A minibinder against a restriction endonuclease

Target sequence: MSFKIENYADLIRNAIAYFWNTRNKQLNDQINREVQDAGNRGAVTGGKQMDGFVALLTKVALDSGIPQECIYTRSNQLPGYFRPTKDWDFLIISPTKKLIAVIEFKSQVGSFGNNFNNRTEEALGSAVDLWTAFRENVFPNQNAPWVGYLMTVERCAKSTSIVRIAEPHFDVLNEFKNTSYLDRYSILCKKLILERHYTSAALLWTSDSNTYGNASEDISINTFLAAFAGHLQGVANEFK

Starting binder: PTEKARQRLLNASVRALYIALKKGKLLGISEESKEEFMEKFFSIYQEVRNLPDSGSDEDLERYRKRFEDIIRDYLSS

Structure prediction before any mutation:
């Protein structure tokens, strides 16, 4: 079965719309009031705004022949090397307990200057810890998992304007000069792939519930989903 | 509920969502109705994801019915 991106266009659009609608609802609830103990049950949890992407990846995996019982979207602690565990957003584990795929979802809306270093450290640290655990045989008797990083960044004036760089002692790399935060997230995603921290990475920018795009083709959602589906089809024997 | 039963319901609901959205497009259902449907879907989806590990797999049948009800309502709008 060949991968066709057009089969997922509505799910991608809906994931973006759901991301904004959920985030706006959470913000409005916070501003308007904390209804006392009225039972705004914890039905809304952290990471809820990314559930459209969880559903998207689930559908791609199902269409790629993955049995539904092999798709894990919560309580996804994997062992590490430098720390006992990390909770990942999306896993595929074969019936014989082979780790097939691992995906992390991240987003950034506002606060770009305050969080870029944190997002960078999180991405690098999670990947290094997982790969070190793999090399140390924490996941025995298997080939390397496919590891994905899906980043969603708000496109606005603050994320697209050139940001000053402080270089008081040493020059920064030329590619960071005259860059916005959106540019820097694009560079990060490309370097995460280049340095083999992630098998694939994607950067989606979005301005509102109806508007999104790819930063570039090599880190597009299209390329990311095609690589994911291709990997799953390539390991189909693990799921017979 | 067991993790296996929860996982099965969550993943099956995603397949049902896709089918409903395709049918709604063919029926010409409005964008507003689709957005309302999607919000209801993910609300239920998140409730199932956050159910305590205790309890019975039979508790999931109420959620399955709720998914079915919102899909039926959407396709009738």
């Amino acid at each position: 079965m060949s991968f066709k991106i057009e089969n997922y266009a509505d799910l991608i659009r809906n994931a973006i719309a759901y991301f904004w609608n959920t985030r706006n609802k959470q913000l409005n609830d916070q501003i308007n009031r904390e209804v006392q103990d009225a039972g705004n049950r914890g039905a809304v949890t952290g990471g809820k705004q990314m559930d459209g992407f969880v559903a998207l990846l689930t559908k791609v995996a199902l269409d790629s022949g993955i049995p539904q019982e092999c798709i894990y979207t919560r309580s996804n602690q994997l062992p590490g090397y430098f720390r006992p565990t990390k909770d990942w957003d999306f896993l595929i584990i074969s019936p014989t307990k082979k780790l097939i795929a691992v995906i992390e979802f991240k987003s950034q809306v506002g606060s770009f200057g305050n969080n870029f270093n944190n997002r960078t450290e999180e991405a690098l640290g999670s990947a290094v810890d997982l790969w070190t655990a793999f090399r140390e045989n924490v996941f025995p008797n298997q080939n390397a998992p496919w590891v994905g990083y899906l980043m969603t960044v708000e496109r606005c004036a603050k994320s697209t304007s050139i940001v000053r760089i402080a270089e008081p002692h040493f020059d920064v790399l030329n590619e960071f000069k005259n860059t916005s935060y959106l540019d820097r997230y694009s560079i990060l995603c490309k370097k995460l792939i280049l340095e083999r921290h992630y098998t694939s990475a994607a950067l989606l920018w979005t301005s509102d519930s109806n508007t999104y795009g790819n930063a570039s083709e090599d880190i597009s959602i299209n390329t990311f989903l095609a690589a994911f589906a291709g990997h799953l089809q390539g390991v189909a024997n693990e799921f017979k | 509920p067991t993790e296996k039963a929860r996982q099965r319901l969550l993943n099956a609901s995603v397949r049902a969502l896709y089918i409903a959205l395709k049918k709604g497009k063919l029926l010409g259902i409005s964008e507003e109705s689709k957005e309302e449907f999607m919000e209801k879907f993910f609300s239920i989806y998140q409730e199932v994801r956050n159910l305590p590990d205790s309890g019975s797999d039979e508790d999931l049948e109420r959620y399955r019915k709720r998914f079915e009800d919102i899909i039926r309502d959407y396709l009738s709008s």

The 77-residue binder lays two helices against the endonuclease. Helix 1 runs over target A55, T58, K59 and L62 and meets the stretch from Q68 to R74, while helix 2 faces target N14, Y18, K48 and D51. The structures are all computed, so every effect on binding is a prediction rather than a measurement.

We begin with N11F/A12N/Q46T. Binder N11 rests on target T58 and hydrogen-bonds to the backbone of Q68 and I71; A12 grazes target Q68, and Q46 leans on target K48. All told, this mutant is predicted to bind more weakly. T46 finds hydrogen bonds to target Y18 and D51, but the phenylalanine cannot replace the asparagine's backbone bonds, probably the greater loss.

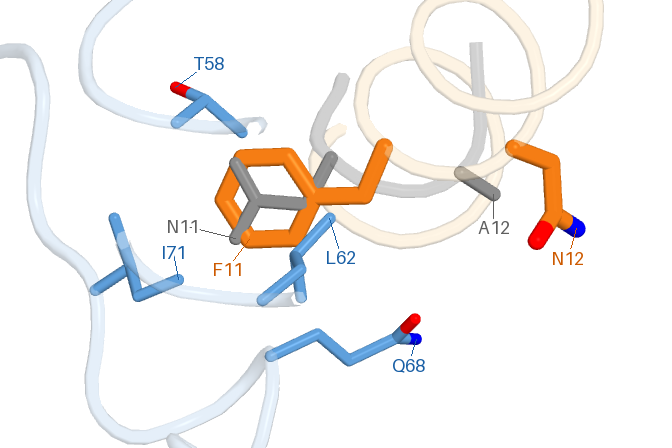
N11F and A12N beside target T58, L62, Q68 and I71, with old side chains gray, new ones orange and target residues blue. Dashes in these pictures mark polar contacts in a single prediction; the text goes by what most predictions agree on, which may be fewer bonds.

N11R/N50D replaces the same asparagine, along with N50, which has no stable contact. The mutant loses much of its predicted affinity, and no reliable pose emerges. Arginine may be too long to bond where the short amide does.

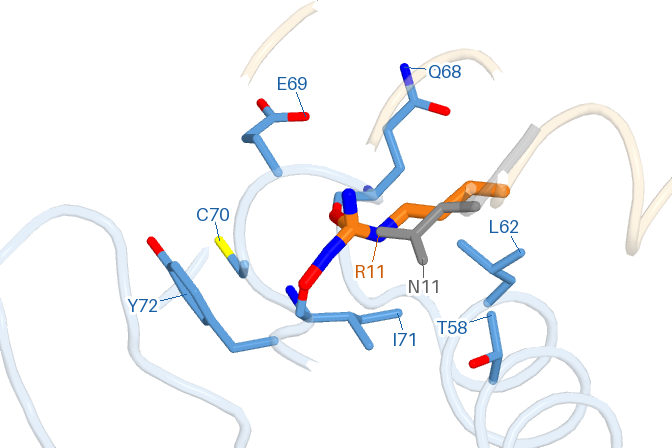
N11R with target T58, L62 and Q68 through Y72.

Y18K/F42D/Y45F changes three binder aromatics. Y18 touches target N7, L11 and K59, F42 lies on target Y18, D51, G52 and A55, and Y45 meets target D51. The changes presumably leave the binder far inferior to the incumbent, our best design so far. The model cannot place it confidently; burying an aspartate beside target D51 is one plausible cause.

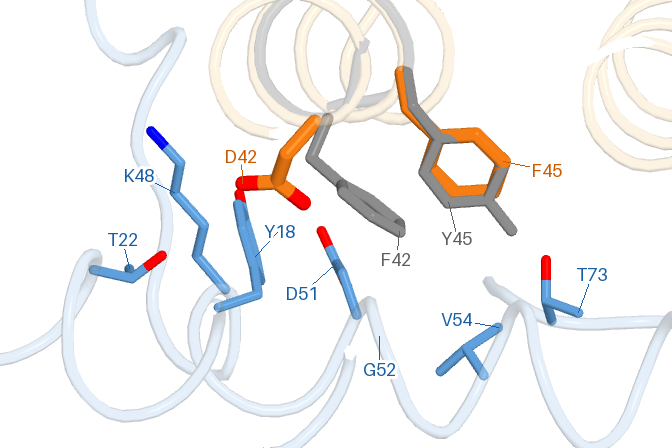
F42D and Y45F laid onto the incumbent's pose, near target Y18, K48, D51 and G52.

R8H/A12S alters two residues that only brush target Q68. With these mutations, binding would probably improve, and both carry forward. H8 hydrogen-bonds to target Q68 while S12 remains peripheral, which suggests, without proving, that the histidine helps.

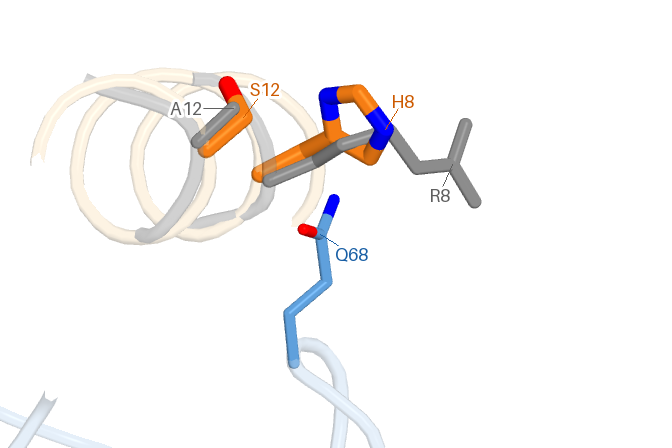
R8H and A12S beside target Q68.

Next is Q7R/S43D. Binder Q7 bonds to the backbone of target E69 and I71 and lies against Y72; S43 has no lasting partner. Predicted recognition improves, making this the incumbent. R7 lies along target I71 and Y72, D43 just reaches target Y18, and binder D53 pairs with target R74. Arginine may suit an aromatic surface next to acidic E69, though the credit cannot be divided.

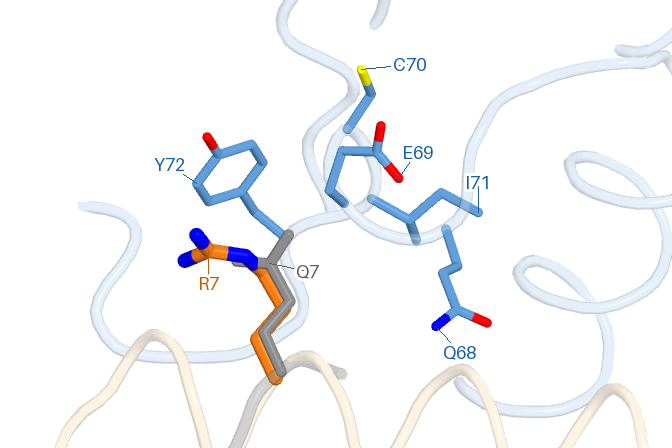
Q7R with target Q68 through Y72.

R7E/F42L reverses that new charge and shrinks the ring lying over target N14, Y18, G52 and A55. The mutant is expected to bind far more weakly and has no dependable pose. Glutamate could repel target E69, and leucine may underfill the ring's space.

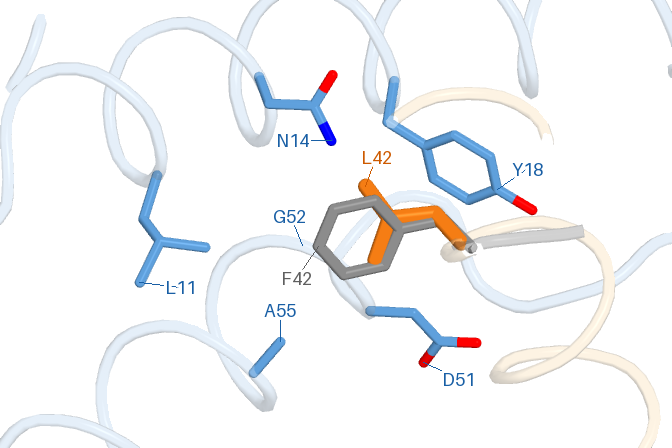
F42L among target N14, Y18, D51, G52 and A55.

M38R/F42L pairs the same leucine with a change to M38, which contacts target L11 and N14. Predicted affinity drops sharply, again without a trustworthy pose. The shared F42L is suspect, although a charge against target L11 could also be costly.

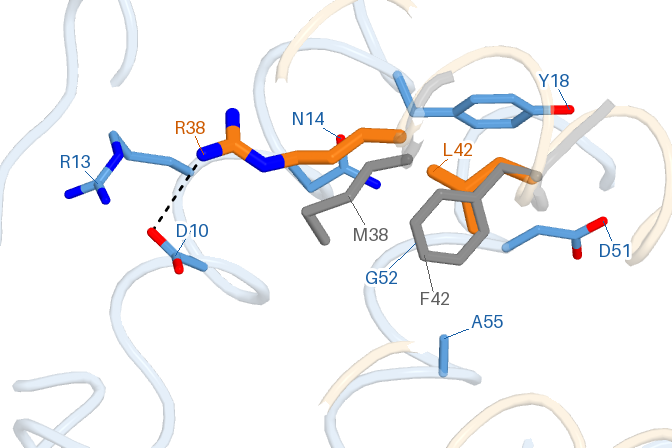
F42L and M38R near target R13, N14, Y18 and A55.

E31Y/K34G removes complementary charges: binder E31 forms a salt bridge with target R13, and binder K34 with target D10. The result is presumably inferior to the incumbent. Y31 still leans on R13, but G34 has no steady contact. The lost bridges, and glycine's tendency to loosen helices, could both contribute.

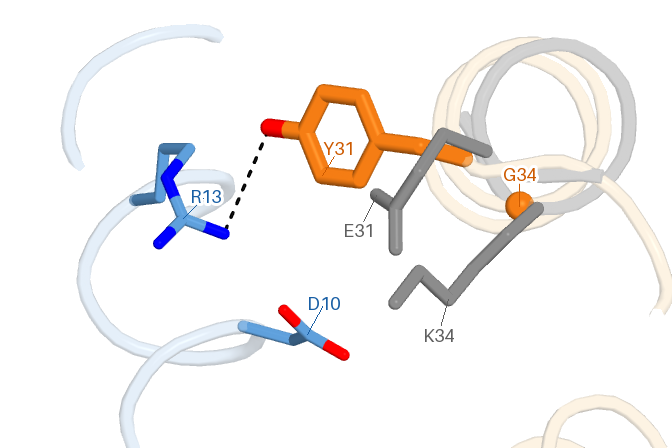
E31Y and K34G opposite target D10 and R13.

In R6Y/N11L/N50E, the outgoing R6 lies against target R74 despite their like charges, N11 holds the target backbone, and N50 skims target K48. Binding would probably be severely compromised, and the pose is uncertain. Leucine is about asparagine's size but cannot make its side-chain hydrogen bonds, a likely part of the explanation.

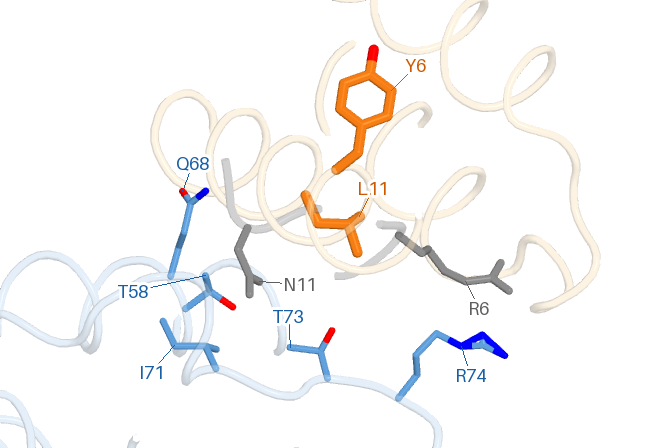
N11L and R6Y laid onto the incumbent's pose, near target T58, Q68, I71 and R74.

R6K/E31A revisits the arginine beside target R74 and the glutamate paired with target R13. Predicted recognition is poorer than the incumbent's. K6 keeps the repulsion but loses the packing, perhaps because it lacks arginine's flat guanidinium, and A31 gives up the salt bridge. Either could matter.

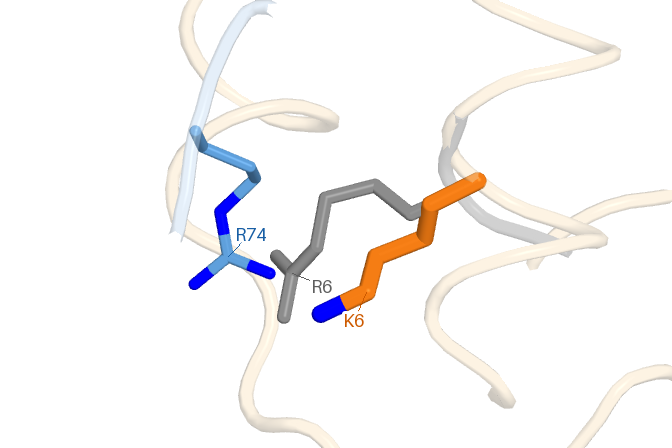
R6K beside target R74.

H8R/R15E exchanges the histidine bonded to target Q68 and the arginine resting on target L62. All told, the mutant is predicted to bind far more strongly, and it becomes the incumbent. The restored R8 now forms a salt bridge with target E69, and E15 forms one with target K59, despite acidic D63 nearby. Binder K4 also settles against target E69. Better charge matching along helix 1 is the likely reason.

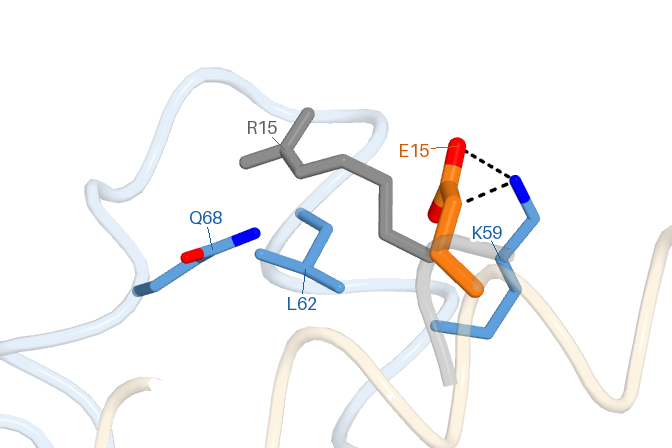
R15E with target K59, L62 and Q68.

Y18M/F42T replaces the binder tyrosine touching target N7 and K59 and the phenylalanine over target G52 and A55. The modelled loss of affinity is large. M18 still meets K59, and T42 hydrogen-bonds to target N14, but the cover over D51, G52 and A55 is gone, as is binder R8's salt bridge. Smaller side chains apparently cannot fill this surface.

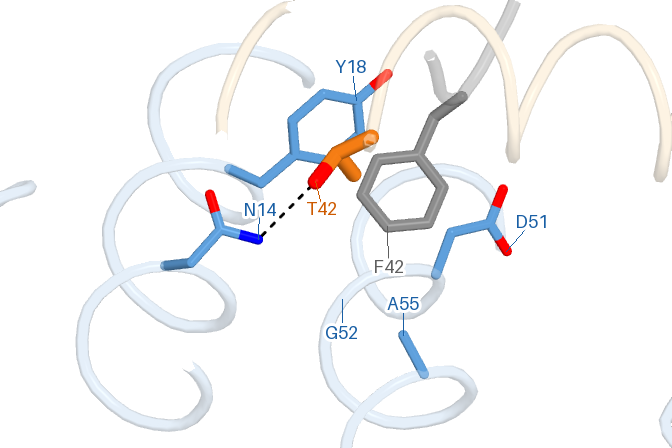
F42T with target N14, Y18, D51, G52 and A55.

Now take K4E/R7I/D43S. Binder K4 touches target E69, R7 by now hydrogen-bonds to target Y72 and the E69 backbone, and D43 pairs with target K48. This mutant is presumably on par with the incumbent, which stays. E4 and S43 largely disengage, but I7 still packs against target E69 and Y72, and binder Y45 bonds to target T73. Packing may matter more than charge at position 7, or the changes may offset one another.

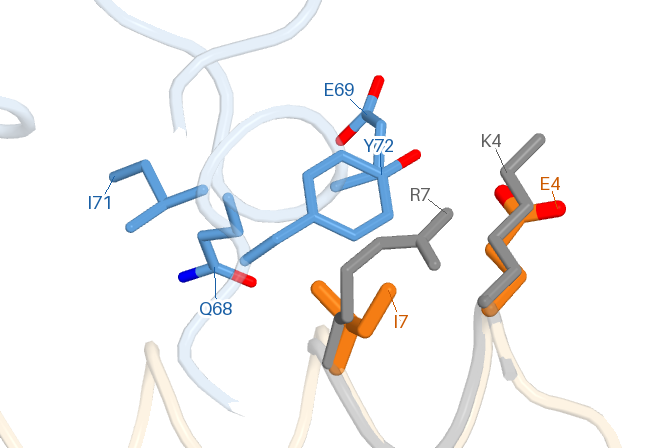
R7I and K4E near target Q68, E69, I71 and Y72.

R6V/R7K/E39K changes the arginines against target R74 and Y72, plus the glutamate paired with target K25. Binding would probably suffer badly, and no convincing pose is found. K39 would face another lysine, and valine is probably too short to reach R74, but neither effect is isolated.

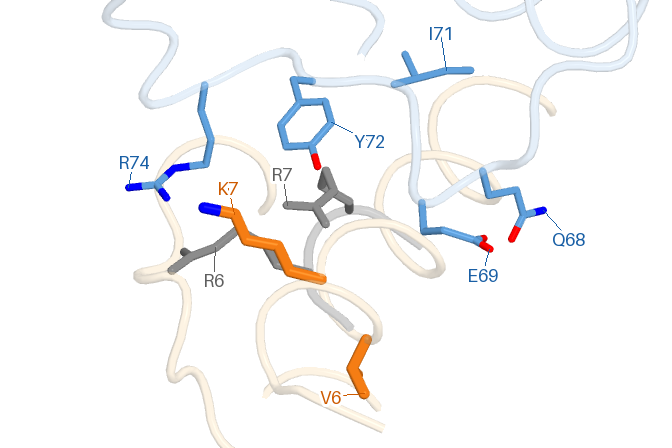
R7K and R6V laid onto the incumbent's pose, near target E69, Y72 and R74.

L17Y/E35L/S77Q involves marginal residues: L17 grazes target A55, E35 grazes target N21, and S77 has no regular contact. Predicted recognition improves, and all three carry forward. L35 packs against target A17 and N21, plausibly extending the nonpolar interface, while Y17 and Q77 add no direct contact. Binder Y18 shifts onto target L11 and A55 and bonds to the L56 backbone.

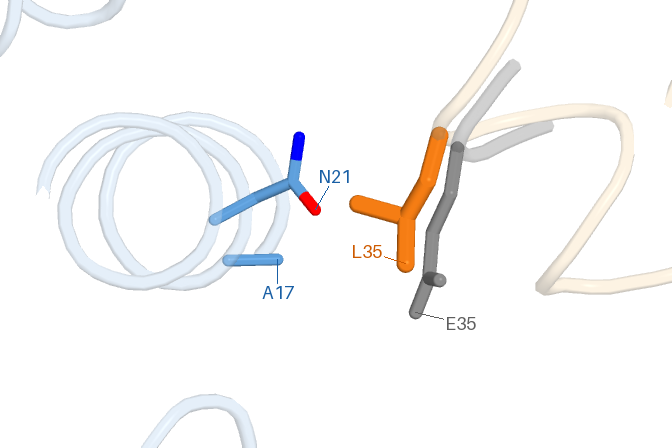
E35L against target A17 and N21.

E3R/V14N/K25R alters binder E3, paired with target R74; V14, seated on target A55 and T58; and K25, paired with target D10. All told, the mutant is expected to bind far more weakly, with no secure pose. R3 would turn attraction into repulsion, and asparagine at 14 would put a polar group on a largely nonpolar patch.

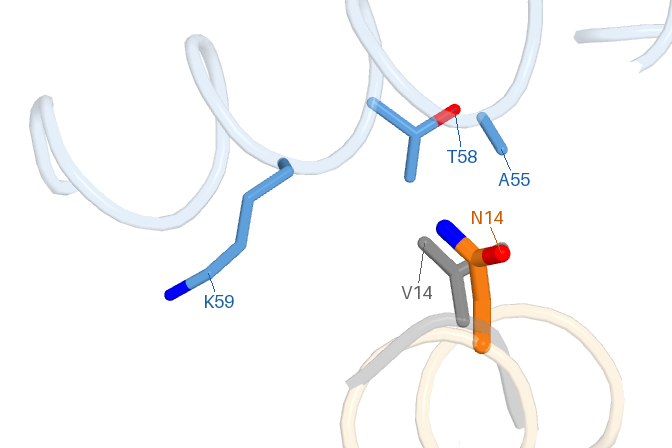
V14N laid onto the incumbent's pose, near target A55, T58 and K59.

The best design overall is therefore the L17Y/E35L/S77Q mutant, which also carries Q7R, A12S, R15E and S43D. It is predicted to bind far better than the start, with a confidently modelled interface.

Final binder: PTEKARRRLLNSSVEAYYIALKKGKLLGISEESKLEFMEKFFDIYQEVRNLPDSGSDEDLERYRKRFEDIIRDYLSQ

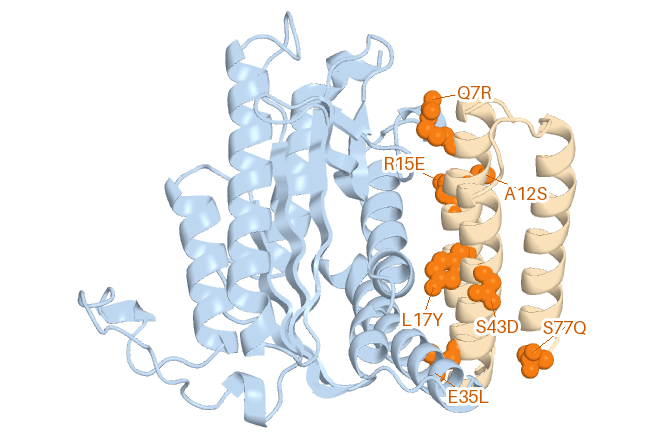
The final complex, with the target pale blue, the binder pale orange and side chains that differ from the start as orange spheres.

The predictions favor a binder with asparagine at 11, bonding to the target backbone at Q68 and I71, and phenylalanine at 42, covering target Y18, G52 and A55. Every mutant replacing either fared worse, though always alongside other changes. Around them, the models favor valine at 14, tyrosine at 18, methionine at 38 and leucine at 35 for packing, and arginine, or perhaps isoleucine, at 7 against target Y72.

At the rim they favor matched charges: binder E3 to target R74, R8 to target E69, K25 to target D10, E39 to target K25 and R49 to target D51. Glutamate at 15 accompanied the largest predicted gain, although in the final model it rests on target L62 rather than pairing with K59. Binder R6 seems worth keeping despite the like charge of target R74. The predictions argue against shrinking the central aromatics, putting charges into the packed center, and stripping the charges opposite target D10 and R13.